The starting design is a nanobody modelled with all three CDR loops against the helices and an adjoining loop of a gammaproteobacterial phosphoribosyl-ATP pyrophosphatase.

Target: MSETGLEYLLELQDTIESRRNASTERSYTAQLFAAGSSRIAQKVGEEGVEVAIAAAQGDRPRLKAEAADLLYHLLVLLRSQELSLEDVVTELAQRRR

Starting nanobody: EVQLVESGGGLVKPGGSLRLSCAASGRTFSRLTIAWFRQAPGKEREFVSAISDIDMPTYADSVKGRFTISRDNAKNSLYLQMNSLRAEDTAVYYCAASVHFVEYFEEENFDYWGQGTLVTVSS

Modelled complex:
Amino acid sequence: MSETGLEYLLELQDTIESRRNASTERSYTAQLFAAGSSRIAQKVGEEGVEVAIAAAQGDRPRLKAEAADLLYHLLVLLRSQELSLEDVVTELAQRRR
Amino acid sequence: EVQLVESGGGLVKPGGSLRLSCAASGRTFSRLTIAWFRQAPGKEREFVSAISDIDMPTYADSVKGRFTISRDNAKNSLYLQMNSLRAEDTAVYYCAASVHFVEYFEEENFDYWGQGTLVTVSS
Repeated sequence: MSETGLEYLLELQDTIESRRNASTERSYTAQLFAAGSSRIAQKVGEEGVEVAIAAAQGDRPRLKAEAADLLYHLLVLLRSQELSLEDVVTELAQRRR
Repeated sequence: EVQLVESGGGLVKPGGSLRLSCAASGRTFSRLTIAWFRQAPGKEREFVSAISDIDMPTYADSVKGRFTISRDNAKNSLYLQMNSLRAEDTAVYYCAASVHFVEYFEEENFDYWGQGTLVTVSS
């Protein structure tokens, strides 16, 4: 499996789904699903703010790390709402200009 | 950068209680995943308890029901209340933190560590 290609995001989405019913004793992702969509959405907002702060500060290593955190939580939020990365990509593709 | 300082270790009799503290500085405390690990003489360091960055606590099976983890964001402090202490709880206790989410609470996933505080449970 490639862990450095963009196809990894699709693999990660599948991994996130597999963690939905994992033990909250050992899985952060299971904790997110157990906490519910509102709490997951709060995390997405928090990570988005951290991305913006890192960008404003010119802190490229932190920006990369916070963007990764944002992407992860966004995928969890989508799955919590029965949406997929594919749905989002379809939406973006429909906005061709 | 995160700096962590443990305190509250000491000598206690079996069945007794002790409260450990970990003072954190640097990054915003409420956003940390923060945990307690311990290392007994001659053994590998092992997970004790953690609070995720969504404030959900987790405990190792060996301490469930006896230990309670908590944090006070106003004081930038993590606590471990240890009740019903046993001889096998004797160890150096370490506070550890990550500035990013941690999927599994394993030693390798924590970047910042305190110096440790010794807890001795003996008659």

The structures, and every verdict on whether a substitution helps binding, come from computation rather than measurement. Numbering is sequential along each chain.

In CDR1, Arg27 and Arg31 pair with target glutamates. CDR2 lies against target Tyr28, Gln31, Arg39 and Lys43, while CDR3 reaches from target Arg19 to Asp69 and Tyr72.

What happens when CDR2 takes Ser52 to Pro and Asp53 to Glu?

Result: The pair comes out behind the starting design in the prediction. Proline loses serine's hydrogen bond to target Gln31. Glu53 keeps the salt bridge to target Lys43 but leaves Tyr28, and its charge now lies near Glu46 as well as Glu47.

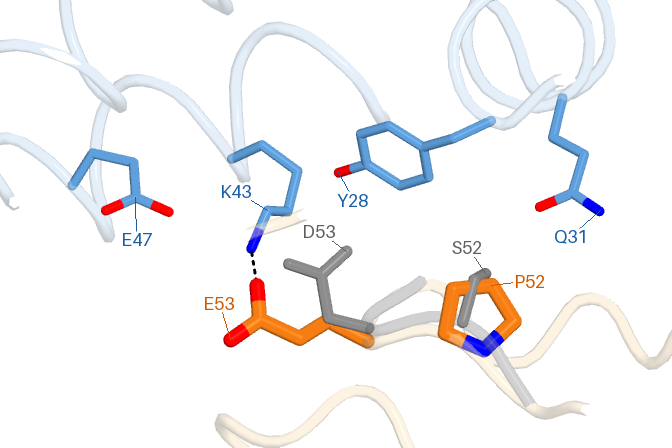
Ser52 to Pro and Asp53 to Glu, with old side chains gray, new ones orange, and target Tyr28, Gln31, Lys43 and Glu47 blue. Throughout, dashed lines are the polar contacts of just the one model drawn; the text goes by what most predictions agree on, which may be fewer bonds.

How about Asp55 to Gly, His100 to Gly and Val102 to Pro?

Result: This is predicted to be strongly deleterious. The nanobody can no longer be placed reliably. The glycines remove side chains that bonded to target Arg39 and Asp69, and all three substitutions could alter loop shape.

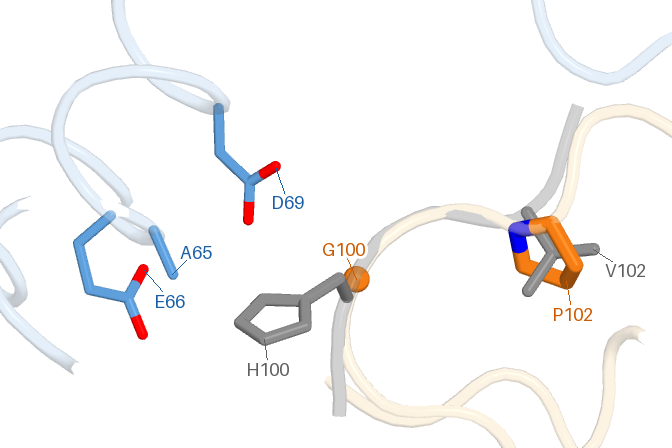
His100 to Gly and Val102 to Pro near target Ala65, Glu66 and Asp69.

What do His100 to Ile and Val102 to Met do in CDR3?

Result: The prediction puts them behind. Isoleucine touches target Asp69 but cannot replace histidine's hydrogen bond, and Met102, like valine, only grazes target Tyr28. Binder Arg27 also loses its salt bridge to target Glu66.

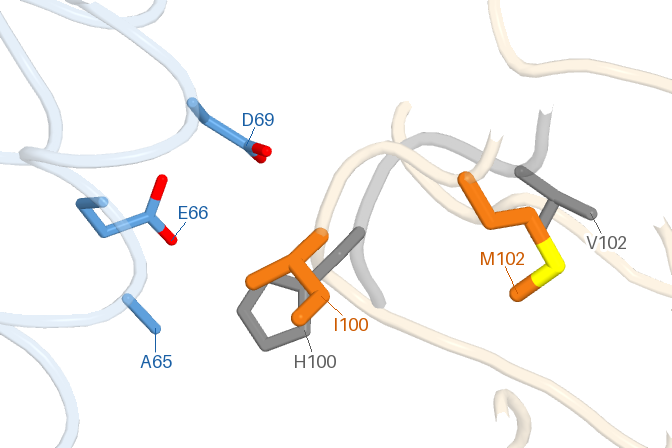
His100 to Ile and Val102 to Met near target Ala65, Glu66 and Asp69.

What of Ile54 to Thr with Glu103 to Arg?

Result: The design falls far behind, with no dependable predicted complex. Glu103 had paired with target Arg19 and hydrogen-bonded along Ser27 to Thr29, where a positive charge probably fits poorly. Threonine also shrinks a side chain that lay against target Leu32.

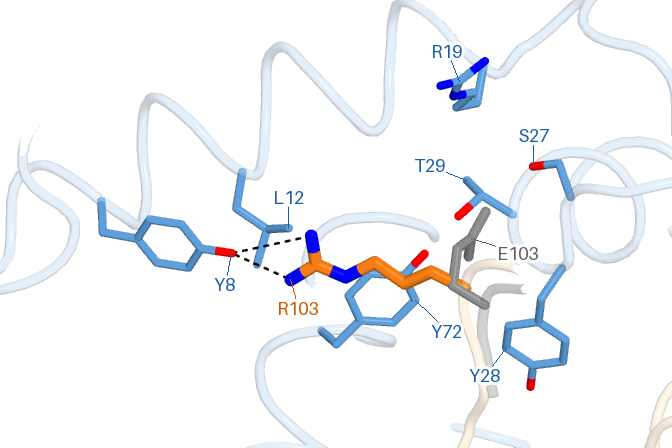
Glu103 to Arg beside target Arg19, Ser27, Tyr28 and Thr29.

How do Arg31 to Leu, Met56 to Phe and Thr58 to Ser fare?

Result: They come out ahead in the prediction and become the running best. Methionine met only target Gln31, whereas Phe56 also covers Thr24, Ala34 and Ala35. Ser58 and Tyr59 hydrogen-bond to target Glu25. These gains may outweigh the loss of Arg31's salt bridges.

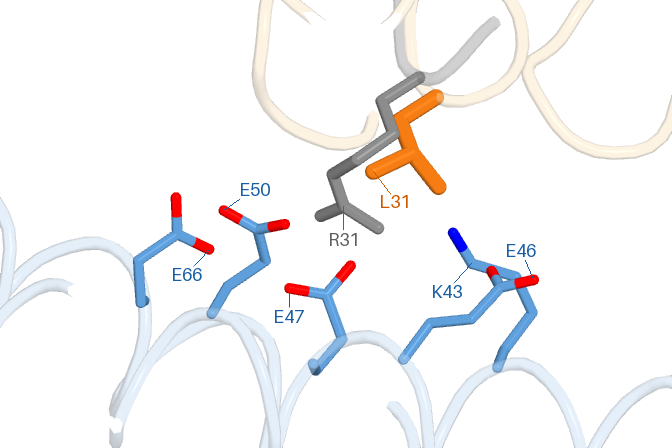
Arg31 to Leu among target Glu46, Glu47, Glu50 and Glu66.

What follows from Phe56 to Asn and Phe101 to Trp?

Result: The pair is predicted to be deleterious. Trp101 touches the same target residues as phenylalanine, while Asn56 retains only target Gln31, so lost packing at binder position 56 is a plausible cause.

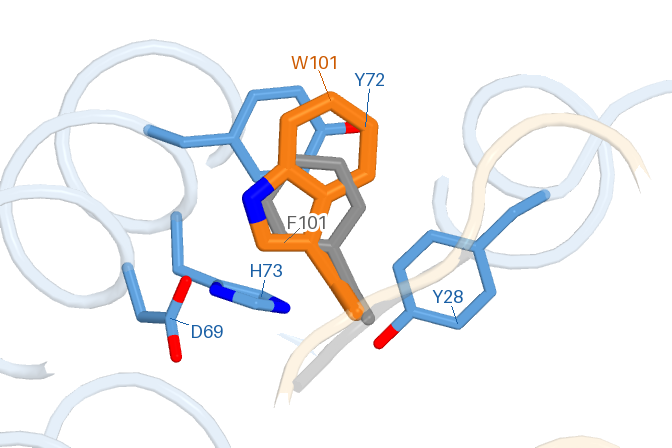
Phe101 to Trp against target Tyr28, Asp69, Tyr72 and His73.

And Asp53 to Ile, Phe56 to Gln and Glu103 to Phe?

Result: The predicted loss is large, and no reliable binding arrangement emerges. Hydrophobic side chains replace the acids that paired with target Lys43 and Arg19, and the ring over target Ala34 and Ala35 disappears.

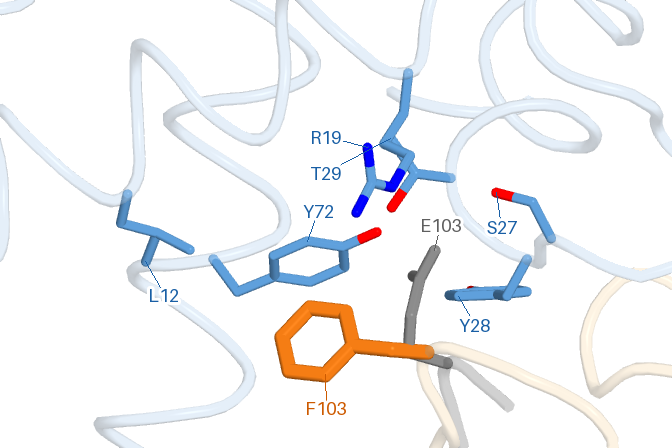
Glu103 to Phe beside target Arg19, Ser27, Tyr28 and Thr29.

What if a round combines Ile54 to Phe, Phe101 to Tyr and Tyr104 to Trp?

Result: It lands far behind in the prediction. Phe54 reaches target Ala35 but stops packing against Arg39 and Lys43. Trp104 loses tyrosine's hydrogen bond to target Arg19, and Tyr101 leaves target Asp69 and His73. The added bulk may fit poorly.

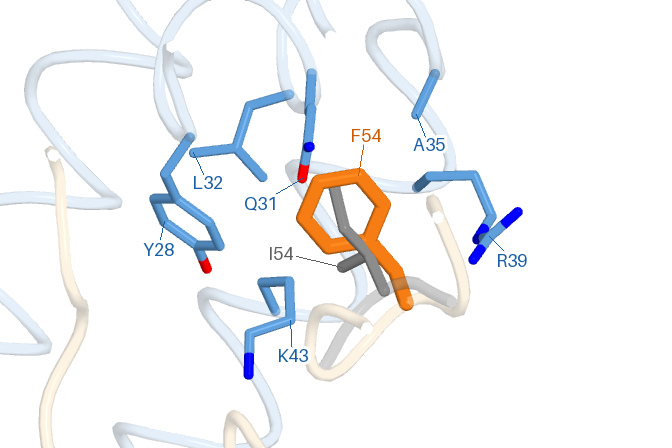
Ile54 to Phe among target Leu32, Ala35, Arg39 and Lys43.

How does Phe101 to Tyr do alongside Val102 to Arg?

Result: This pairing is predicted to be beneficial and is carried forward. Tyr101 stays against target Tyr28 and Tyr72 and gains a backbone hydrogen bond to Asp69. Arg102 hardly meets the target, so contacts leave its role unexplained. Tyrosine alone probably did not cause the previous round's loss.

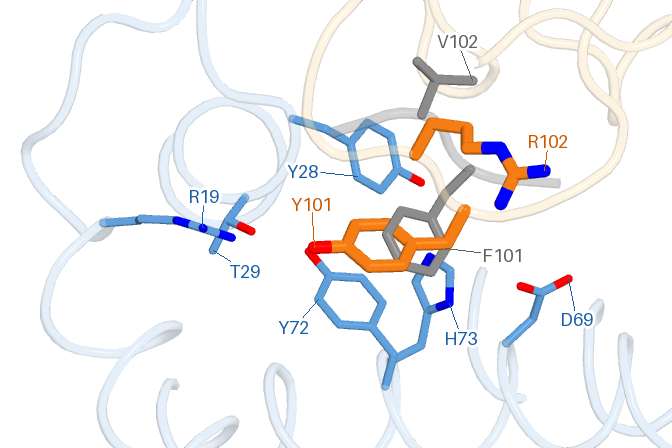
Phe101 to Tyr and Val102 to Arg near target Tyr28, Asp69 and Tyr72.

What about Phe56 to Met, His100 to Trp and Phe105 to Leu?

Result: Together they come out behind in the prediction. Met56 gives up target Ala34 and Ala35, and Trp100 trades the hydrogen bond to target Asp69 for packing against Glu66. Binder position 105 makes little contact either way.

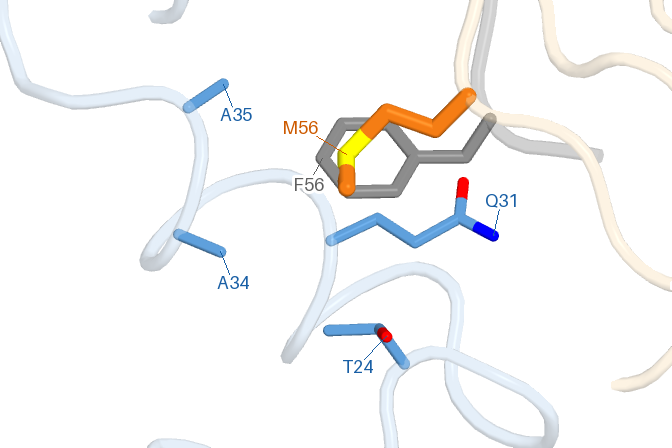
Phe56 to Met against target Thr24, Gln31, Ala34 and Ala35.

Where do Leu31 to Arg, Asp55 to Gly and Ser98 to Arg lead?

Result: The trio comes out ahead in the prediction, giving a new running best. Restored Arg31 replaces leucine's simple packing with salt bridges to target Glu47, Glu50 and Glu66. Binder positions 55 and 98 make no lasting contact before or after, though the more positive overall charge may suit this acidic patch.

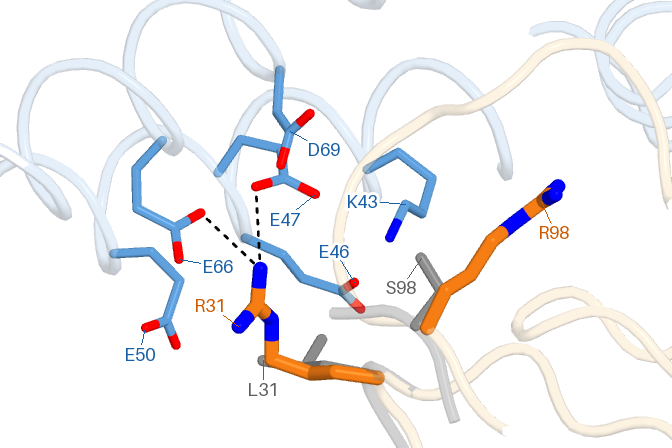
Leu31 to Arg and Ser98 to Arg near target Glu47, Glu50, Glu66 and Asp69.

What is the effect of Ile34 to Met, His100 to Gly and Tyr101 to Phe?

Result: It is predicted to be deleterious. Met34 makes no regular target contact and Phe101 keeps tyrosine's contacts, so the likeliest cost is losing histidine's hold on target Ala65 and Asp69.

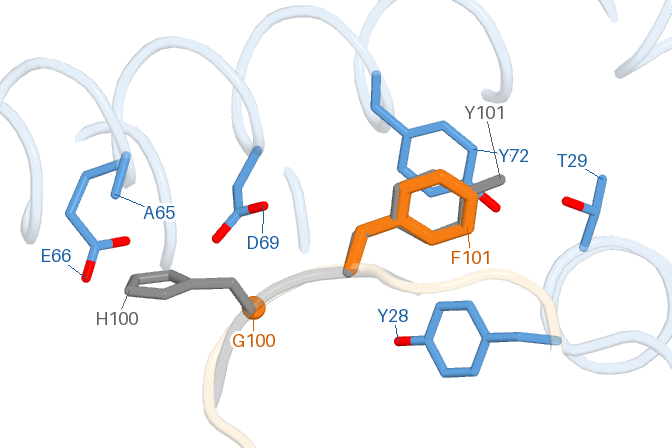
His100 to Gly and Tyr101 to Phe near target Tyr28, Ala65, Asp69 and Tyr72.

How do Phe56 to Met and Tyr104 to Gly compare?

Result: They are predicted to be neutral, and the running best stands. Met56 loses target Ala34 and Ala35, and Gly104 loses target Arg19 and Ser27. New hydrogen bonds from binder Ser58 to target Thr24 and Gln31 may compensate.

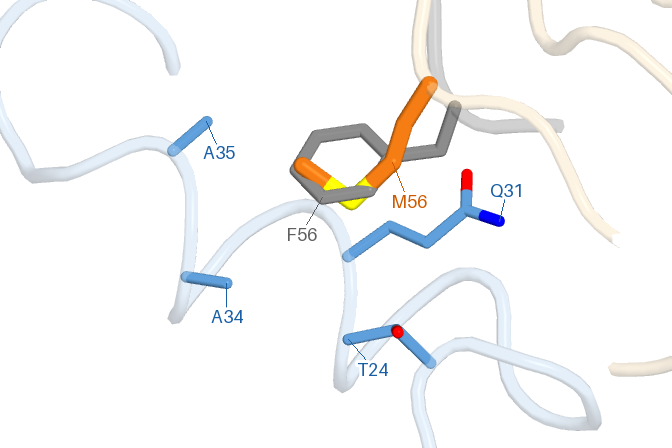
Phe56 to Met beside target Thr24, Gln31, Ala34 and Ala35.

What comes of Asp53 to Glu, Phe56 to Ser and His100 to Asn?

Result: The prediction places this round far behind. Glu53 keeps aspartate's partners but sits near the like charge of target Glu47. Ser56 touches only target Gln31, and Asn100 holds target Asp69 while losing Ala65. Several costs may add up here.

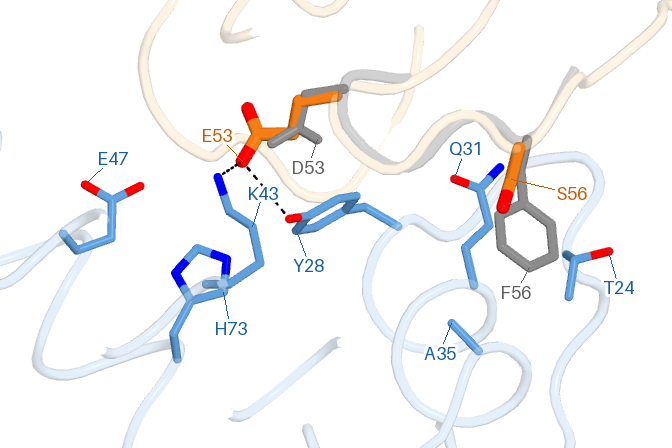
Asp53 to Glu and Phe56 to Ser near target Tyr28, Gln31, Lys43 and Glu47.

And Tyr59 to Phe, Arg102 to Phe and Tyr104 to Met?

Result: These are predicted to be deleterious. Binder position 59 loses its backbone hydrogen bond to target Glu25. Met104 stays on target Arg26 but, lacking tyrosine's hydroxyl, no longer bonds to Arg19. Phe102 remains peripheral, as arginine was.

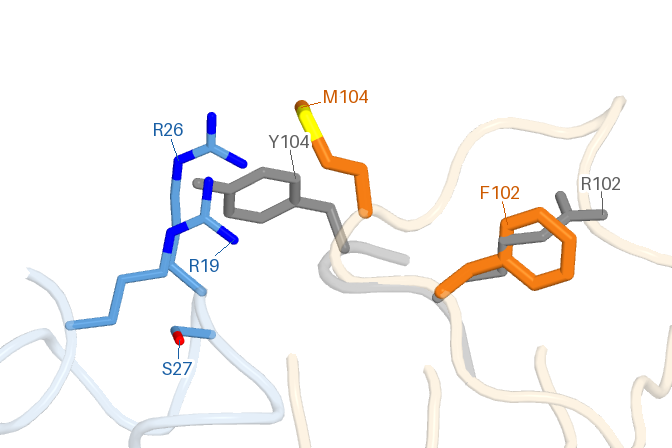
Arg102 to Phe and Tyr104 to Met near target Arg19, Arg26 and Ser27.

What happens with Phe56 to Met, Ser58 to Thr and Tyr101 to Phe?

Result: The design comes out behind in the prediction. Thr58 and Phe101 preserve their predecessors' contacts, while Met56 retreats to target Gln31 alone, suggesting that the ring's wider coverage is missed.

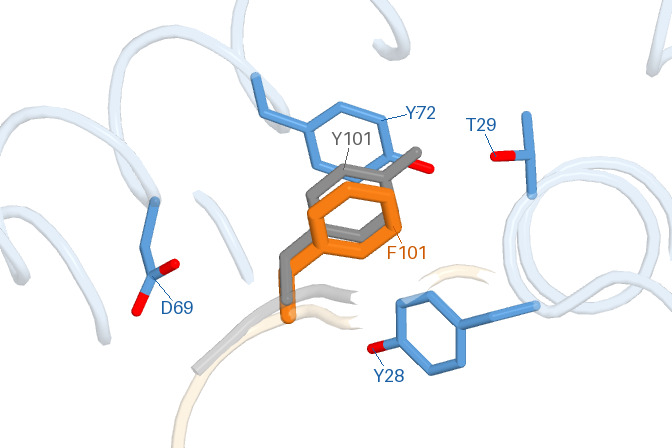
Tyr101 to Phe against target Tyr28, Thr29, Asp69 and Tyr72.

How about Ser58 to His with Glu103 to His?

Result: The combination is predicted to be strongly deleterious. His58 still holds target Glu25, but His103 loses the salt bridge to target Arg19 and the hydrogen bonds along Ser27 to Thr29. That lost network is probably the main cost.

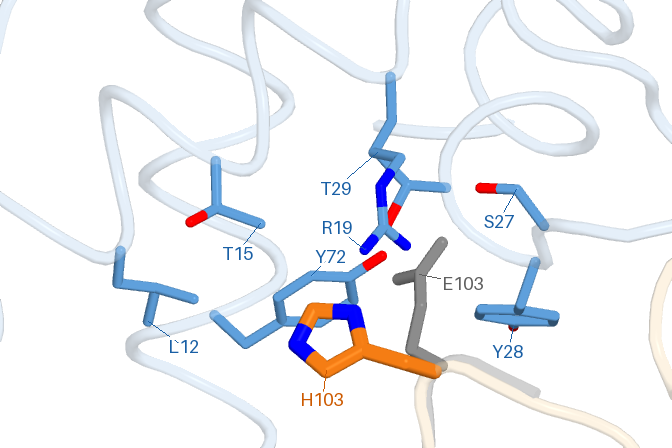
Glu103 to His among target Leu12, Thr15, Arg19, Ser27 and Thr29.

What do Asp53 to Lys, Tyr59 to Arg and Tyr101 to Leu bring?

Result: They trail far behind in the prediction. Lys53 pairs with target Glu47, but leaves Tyr28 and faces the positive Lys43, while binder Arg31 loses its own bridge to Glu47. Arg59 gains a salt bridge to target Glu25 and Leu101 keeps tyrosine's contacts, evidently without making up the difference.

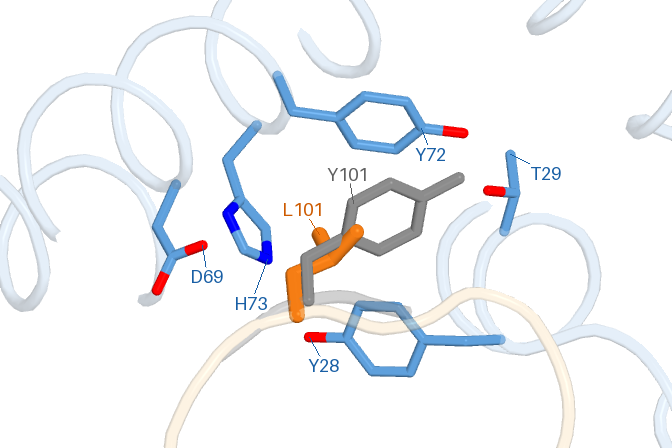
Tyr101 to Leu against target Tyr28, Asp69, Tyr72 and His73.

The best design overall comes from round 11 and is predicted to be far ahead of the start. It carries Asp55 to Gly, Met56 to Phe, Thr58 to Ser, Ser98 to Arg, Phe101 to Tyr and Val102 to Arg.

Final nanobody: EVQLVESGGGLVKPGGSLRLSCAASGRTFSRLTIAWFRQAPGKEREFVSAISDIGFPSYADSVKGRFTISRDNAKNSLYLQMNSLRAEDTAVYYCAARVHYREYFEEENFDYWGQGTLVTVSS

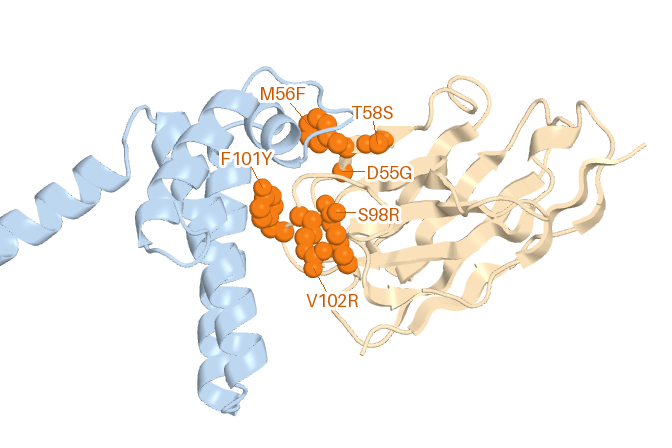
The final complex, with the target pale blue, the binder pale orange and side chains that differ from the start as orange spheres.

Because substitutions always came in groups, this target's preferences are inferences. The predictions favor matched charges: binder Glu103 against target Arg19 and Ser27 to Thr29, the short acid Asp53 against target Lys43 and Tyr28, and Arg31 among the target's glutamates. For packing, they favor a branched aliphatic Ile54, a Phe56 ring over target Ala34 and Ala35, and Tyr101 against target Tyr28 and Tyr72. His100 usefully combines packing with a hydrogen bond to target Asp69, while binder Tyr104 appears more negotiable.

The predictions argue against lengthening, neutralizing or reversing the acid at binder position 53, and against replacing Ile54, His100 or Glu103. Every design that made one of these substitutions came out behind, and those without Glu103 always by a large margin.